User: My starting design is a nanobody against a phage baseplate plug family protein from Succinivibrio sp.

Target: MVELSLINTPNQEFNAILNDQNCTIQVRFLGDNAYFSLWVDDDPIVQNVIMLPKEKILLYQSNFSGNFFIVDSTSPADNQSKPNYEELETRFKLYYLTDEEMQEIETD

Nanobody: QVQLVESGGGLVQAGGSLRLSCAASGIISTILTMGWYRQAPGKERELVAGINVYTGIAYYADSVKGRFTISRDNAKNTVYLQMNSLKPEDTAVYYCAAADIGSNRYTYWGQGTQVTVSS

The two are predicted to dock like this:
Amino acid sequence: MVELSLINTPNQEFNAILNDQNCTIQVRFLGDNAYFSLWVDDDPIVQNVIMLPKEKILLYQSNFSGNFFIVDSTSPADNQSKPNYEELETRFKLYYLTDEEMQEIETD
Amino acid sequence: QVQLVESGGGLVQAGGSLRLSCAASGIISTILTMGWYRQAPGKERELVAGINVYTGIAYYADSVKGRFTISRDNAKNTVYLQMNSLKPEDTAVYYCAAADIGSNRYTYWGQGTQVTVSS
């Protein structure tokens, strides 16, 4: 799995190549919640999906290979906090998992 | 499946030290968090310490901060708990636990190892 570096800002956009997919990723805060948007080769995959800790971000089937998780790295698995933008560089980590890695995680 | 094997428990006098080990095996590529819980008789199981095995960021219960140190050897897939300045209140069964990324629970647990601190 791959860690995607975030910066401490309420709105950011960056590019990444993930499993040969040319991704554009946006993380945007509206009020107290973080929202995720993804494009592949400028085609939208999802827009403004809420980022909840320890839940896969891509909830529905799409043409995108893999999925994403936001994790509170300073807290136990059973006591995760939702992200805030002041701690994105130090505490809240974004991970990309391949479809193979997603299969290793029980979904029920 | 993931298997966790604990070792290093025992009897020690107050003020002494012990080092616990937890070796992980099986399908571990998606394990993000490993840690230690403890349970004294008649009490709820409680967090002691944990570590993000990818970043190395550690977290501790207030009752053990400054006395216990959690660490990981990535080459051996093993997590260690160095317990210093032990107190009788630290007497419990210590369990290793692990969670996959995307889980809000510790799904994998070791068998437990007894730590007894005599006054």

How does it sit, numbering each chain sequentially?

Model: All structures and binding outcomes here are computed, not measured. The binder's I101, in CDR3, rests on a hydrophobic patch of target M1, F69, V71, Y95 and L97. CDR1 meets that patch and the target helix bearing E101, E104 and I105. CDR2 and binder Y106 line the target's S73–A77 loop.

User: Does T55V in CDR2 bind less or more avidly than the start?

Model: More avidly, as predicted, so it is kept. Both side chains only graze target E3, S73 and Y95, which explains little. Elsewhere, binder I101 gains a backbone hydrogen bond to target K54.

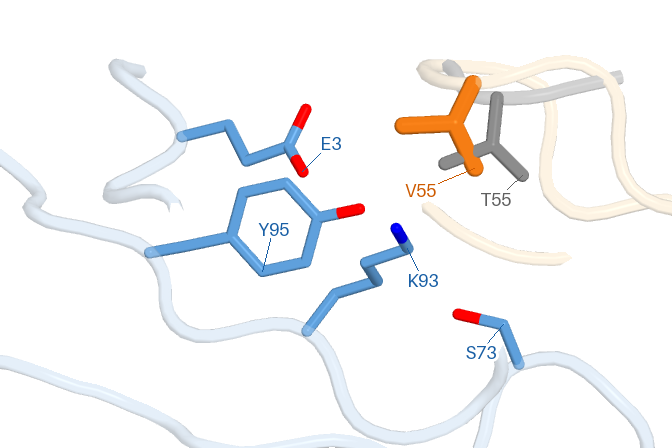
T55V, old side chain gray and new orange, with target E3, S73, K93 and Y95 in blue. The close-ups each come from a single predicted structure, whose polar contacts are dashed; some don't hold up in repeat predictions, and the text doesn't count them.

User: Does adding Y54R/D100N improve binding, or is it a liability?

Model: It improves predicted binding and carries forward. Binder R54 still lies against target M1 and Y95, without tyrosine's hydrogen bond. In CDR3, N100 adds contact with target I105 and a hydrogen bond to target D108. Removing a negative charge near that aspartate may help, though neither substitution is tested alone.

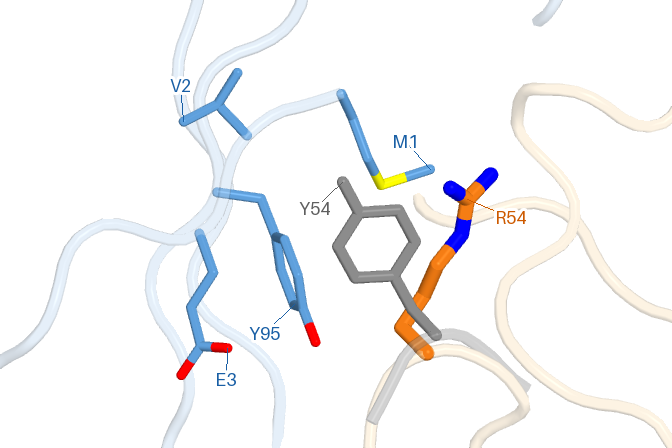
Y54R beside target M1, V2, E3 and Y95.

User: True or false: N100T/G102E in CDR3 would cost some binding.

Model: True, predicted binding falls sharply, so the pair is dropped. Beforehand, binder N100 hydrogen-bonds to target K54 and D108, and binder G102 skims target F69 and I105. The variant cannot be placed reliably, so its contacts are unknown.

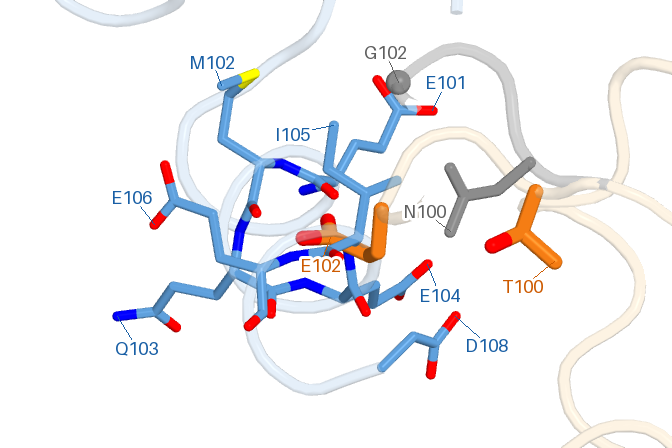
N100T/G102E laid onto the earlier design's pose, near target E101, E104, I105 and D108.

User: Does I28H/N52D bind more tightly than the best design so far?

Model: Yes, it is predicted to, and both substitutions stay. In CDR1, H28 hydrogen-bonds to target D108, where isoleucine has no lasting contact, while binder I27 leaves target E104. In CDR2, D52 still touches target S73 but loses asparagine's hydrogen bond. Either substitution could be responsible.

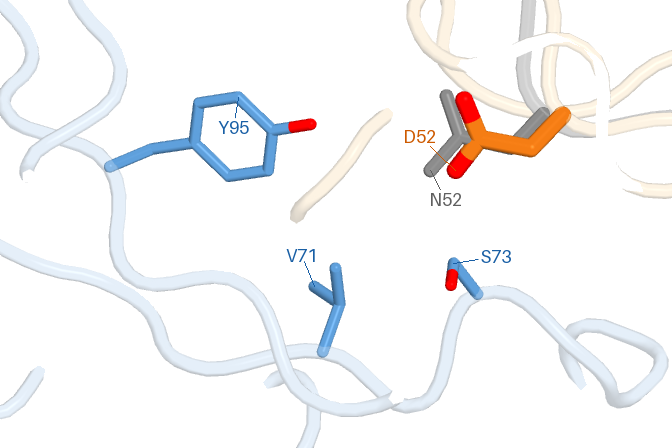
N52D with target V71, S73 and Y95.

User: Is R54T/R105Q a less or more avid binder?

Model: Less avid in the predictions, so it is set aside. Binder T54 keeps target Y95 but loses arginine's packing and hydrogen bond with target M1, perhaps for lack of reach. In CDR3, Q105 gives up a faint contact with target A77. New hydrogen bonds from binder D52 apparently don't compensate.

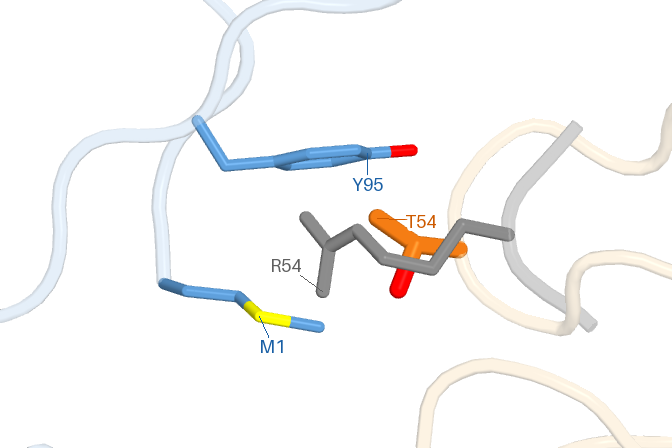
R54T with target M1 and Y95.

User: Is Y59F/N100L an improvement or a liability?

Model: A predicted liability. In CDR2, F59 preserves tyrosine's contacts with target T74, S75 and P76. Binder L100 touches target D108 instead of I105, and both it and binder I101 lose their backbone hydrogen bonds to target K54, a plausible cause.

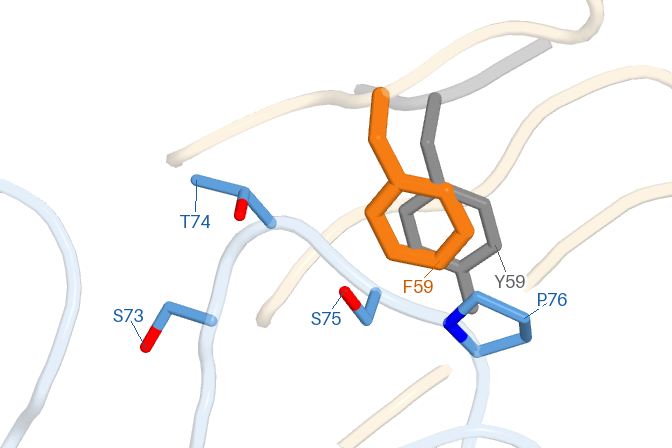
Y59F along target S73, T74, S75 and P76.

User: True or false: Y59L/I101L would weaken binding.

Model: True, and the computed loss is large. Binder L59 loses target T74. Binder L101 touches the same hydrophobic residues as isoleucine but lacks the backbone hydrogen bond to target K54. Shape may matter as well as hydrophobicity at either site.

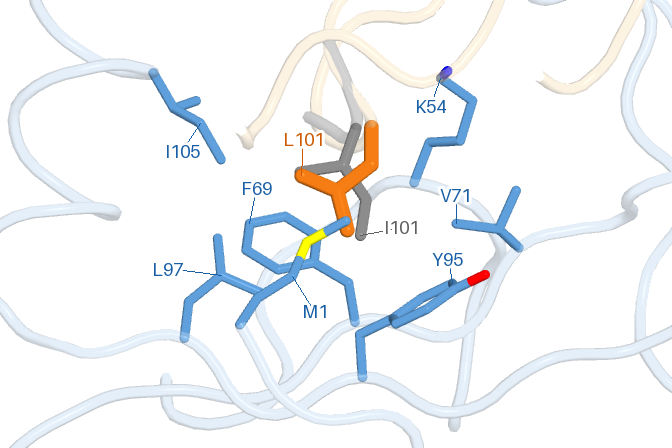
I101L among target M1, K54, F69, V71, Y95, L97 and I105.

User: Does I57H/Y108F bind more tightly than the best design so far?

Model: Yes, modelled binding is tighter, and the pair is adopted. In CDR2, H57 keeps target T74 and replaces packing against target S73 with a hydrogen bond, which may suit this polar loop. In CDR3, F108 still touches target D108 without tyrosine's hydrogen bond. Binder V55 also settles against target S73, and binder N100 bonds to target I105's backbone.

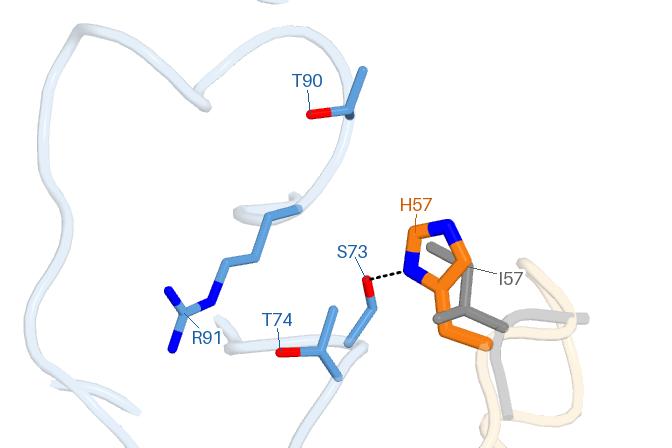
I57H near target S73, T74, T90 and R91.

User: Does L32V in CDR1 bind less or more avidly?

Model: About equally, by prediction, so leucine stays. The shorter valine withdraws from target V71 and Y95 and only brushes M1 and K54, suggesting that leucine's contacts contribute little.

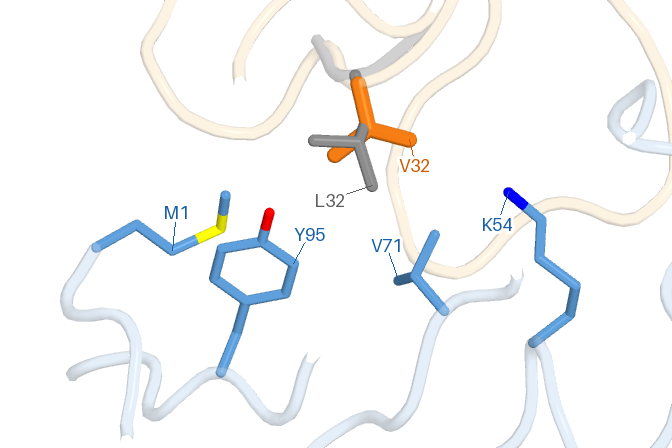
L32V with target M1, K54, V71 and Y95.

User: Does N104Q/Y106L in CDR3 help binding or hurt it?

Model: Neither; it is predicted to be about neutral and isn't kept. Binder L106 loses tyrosine's hold on target P76 and A77, while binder Q104 turns a marginal contact into a hydrogen bond with target P53's backbone. The effects may cancel.

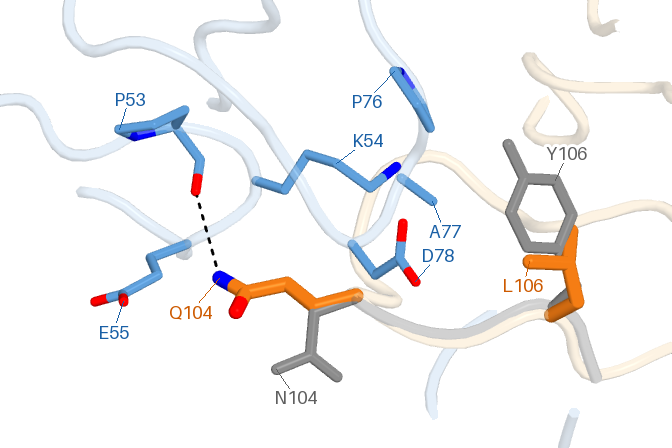
N104Q/Y106L near target P53, K54, P76 and A77.

User: True or false: the reversion D52N/H57I would cost binding.

Model: True, predicted binding drops. Binder N52 touches target S73 as aspartate does, but binder I57 cannot make histidine's hydrogen bond to it. Binder R54 and V55 also lose their packing against target Y95 and S73, respectively.

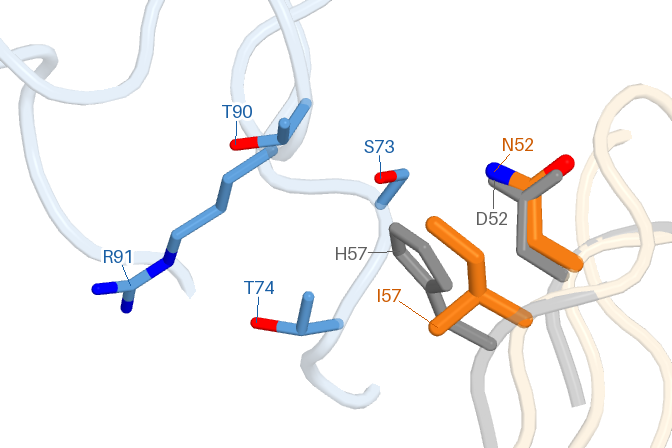
D52N/H57I with target S73, T74, T90 and R91.

User: Does R54W/N100M bind more tightly than the best design so far?

Model: No, binding is expected to be weaker. Binder W54 retains target M1 and Y95. Binder M100 touches target I105 and D108 but loses the hydrogen bonds to both and to target K54, and neighbouring I101 loses its backbone bond too. That polar network seems the likelier explanation.

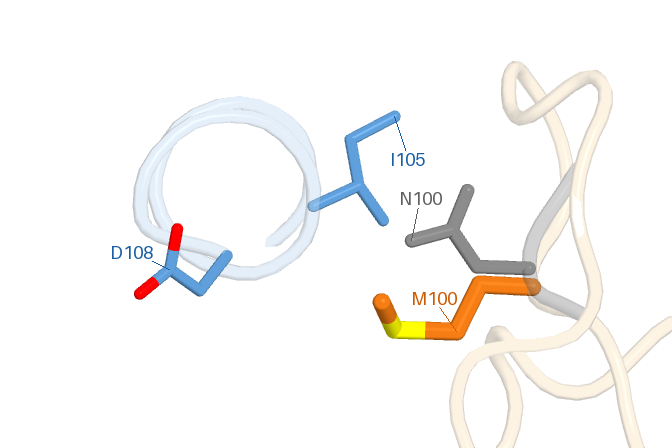
N100M beside target I105 and D108.

User: Is I31Y/G102L less or more avid?

Model: Far less avid, as modelled. Glancing contacts become firmer: CDR1's Y31 hydrogen-bonds to target D108, and binder L102 presses against target F69 and I105. However, binder S29 and T30 lose target E101, and framework L47 loses target P76. The added bulk may shift the nanobody.

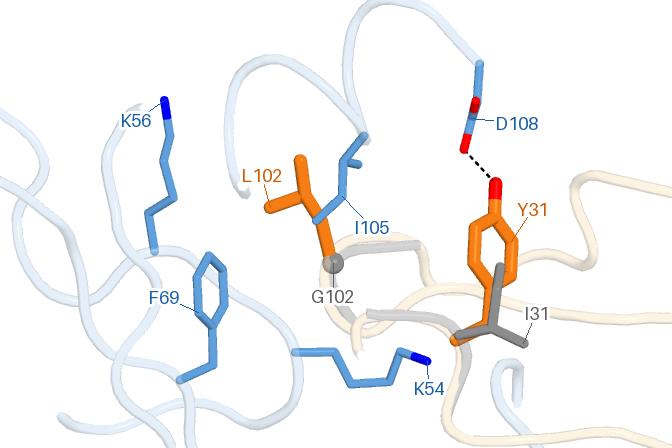
I31Y/G102L with target K54, F69, I105 and D108.

User: Does S103E in CDR3 improve binding, or is it a liability?

Model: It's a liability in the predictions. Serine's backbone hydrogen-bonds to target K54, whereas glutamate merely grazes target A77. Binder N100 and I101 lose their bonds to that lysine too, suggesting that glutamate unsettles the loop despite its complementary charge.

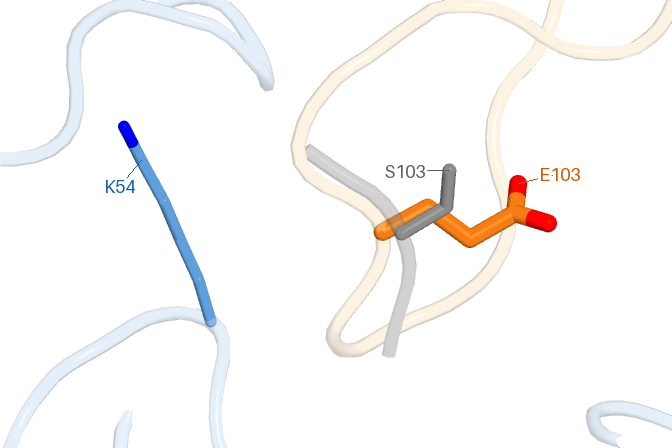
S103E beside target K54.

User: True or false: D52G would sacrifice some binding.

Model: True, computed binding weakens. Binder D52 rests against target S73, while glycine makes no consistent contact. The missing side chain, or a more flexible CDR2, could account for it.

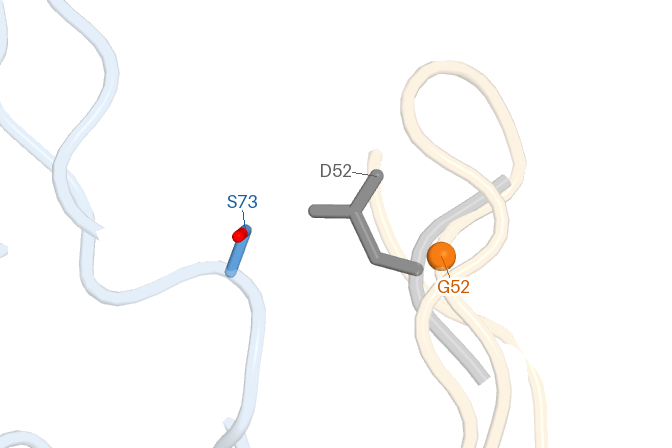
D52G beside target S73.

User: Does H57M/S103G bind more tightly than the best design so far?

Model: No, predicted binding is essentially unchanged, and it isn't adopted. Binder M57 keeps target T74 but loses the hydrogen bond to S73, so that bond may be dispensable. Binder G103, like serine, bonds to target K54 through its backbone.

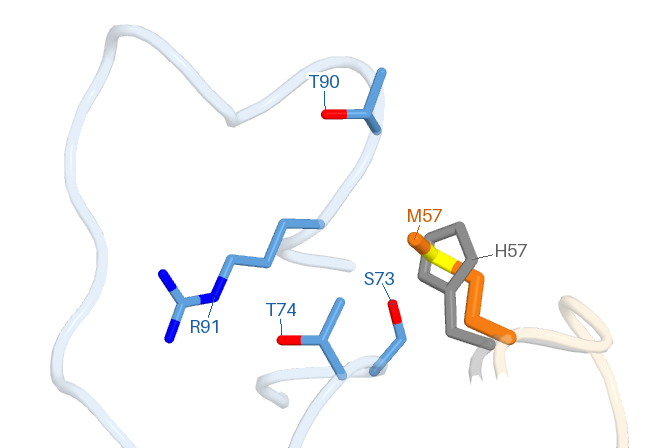
H57M near target S73, T74, T90 and R91.

User: Does Y59A/G102N bind less or more avidly?

Model: Less avidly, by prediction. Binder A59 keeps target P76 but loses T74 and S75. Binder N102 meets target F69 and I105 more fully than glycine does, and some contacts appear elsewhere, but binder T30 loses target E101 and binder I101 loses target M1. Either the missing ring or crowding could be responsible.

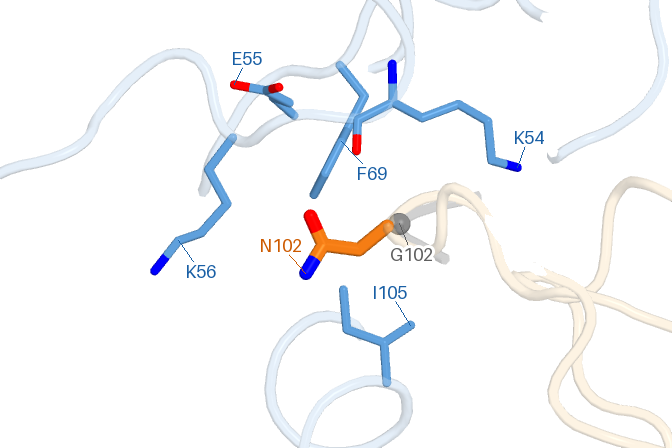
G102N with target K54, F69 and I105.

User: Which design is best overall?

Model: The one carrying I28H/N52D/Y54R/T55V/I57H/D100N/Y108F. Its predicted binding is far better than the start's, with a confidently modelled interface in which binder H28 now lies against target E104.

Final sequence: QVQLVESGGGLVQAGGSLRLSCAASGIHSTILTMGWYRQAPGKERELVAGIDVRVGHAYYADSVKGRFTISRDNAKNTVYLQMNSLKPEDTAVYYCAAANIGSNRYTFWGQGTQVTVSS

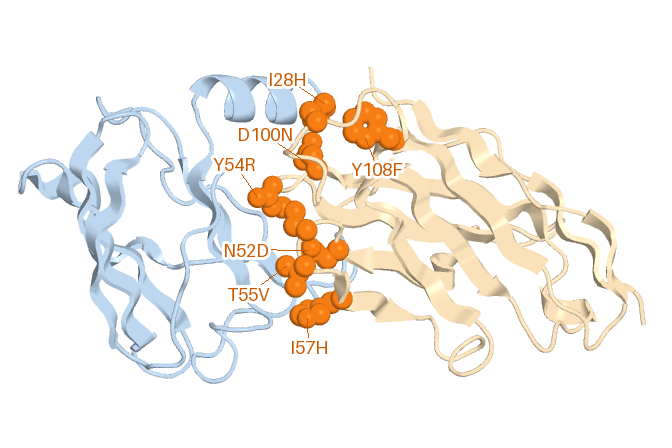
The final complex, target pale blue and binder pale orange, with side chains that differ from the start as orange spheres.

User: What does this target want from a binder?

Model: The predictions favor a CDR3 that covers the hydrophobic patch with I101 and offers backbone hydrogen bonds to target K54. Around it, they favor neutral, polar N100 facing target I105 and D108, glycine at binder position 102, and a small residue such as serine or glycine at 103.

In CDR2, they favor R54 against target M1 and Y95, with D52, V55, histidine or possibly methionine at 57, and Y59 along the target's S73–P76 loop. Binder L32, and perhaps Y106, look more tolerant of change.

They argue against the binder substitutions D52G and S103E, each tested alone. Enlarging binder G102, putting a hydrophobic side chain at 100, or replacing R54, Y59 or I101 also looks risky, though that evidence comes only from paired substitutions.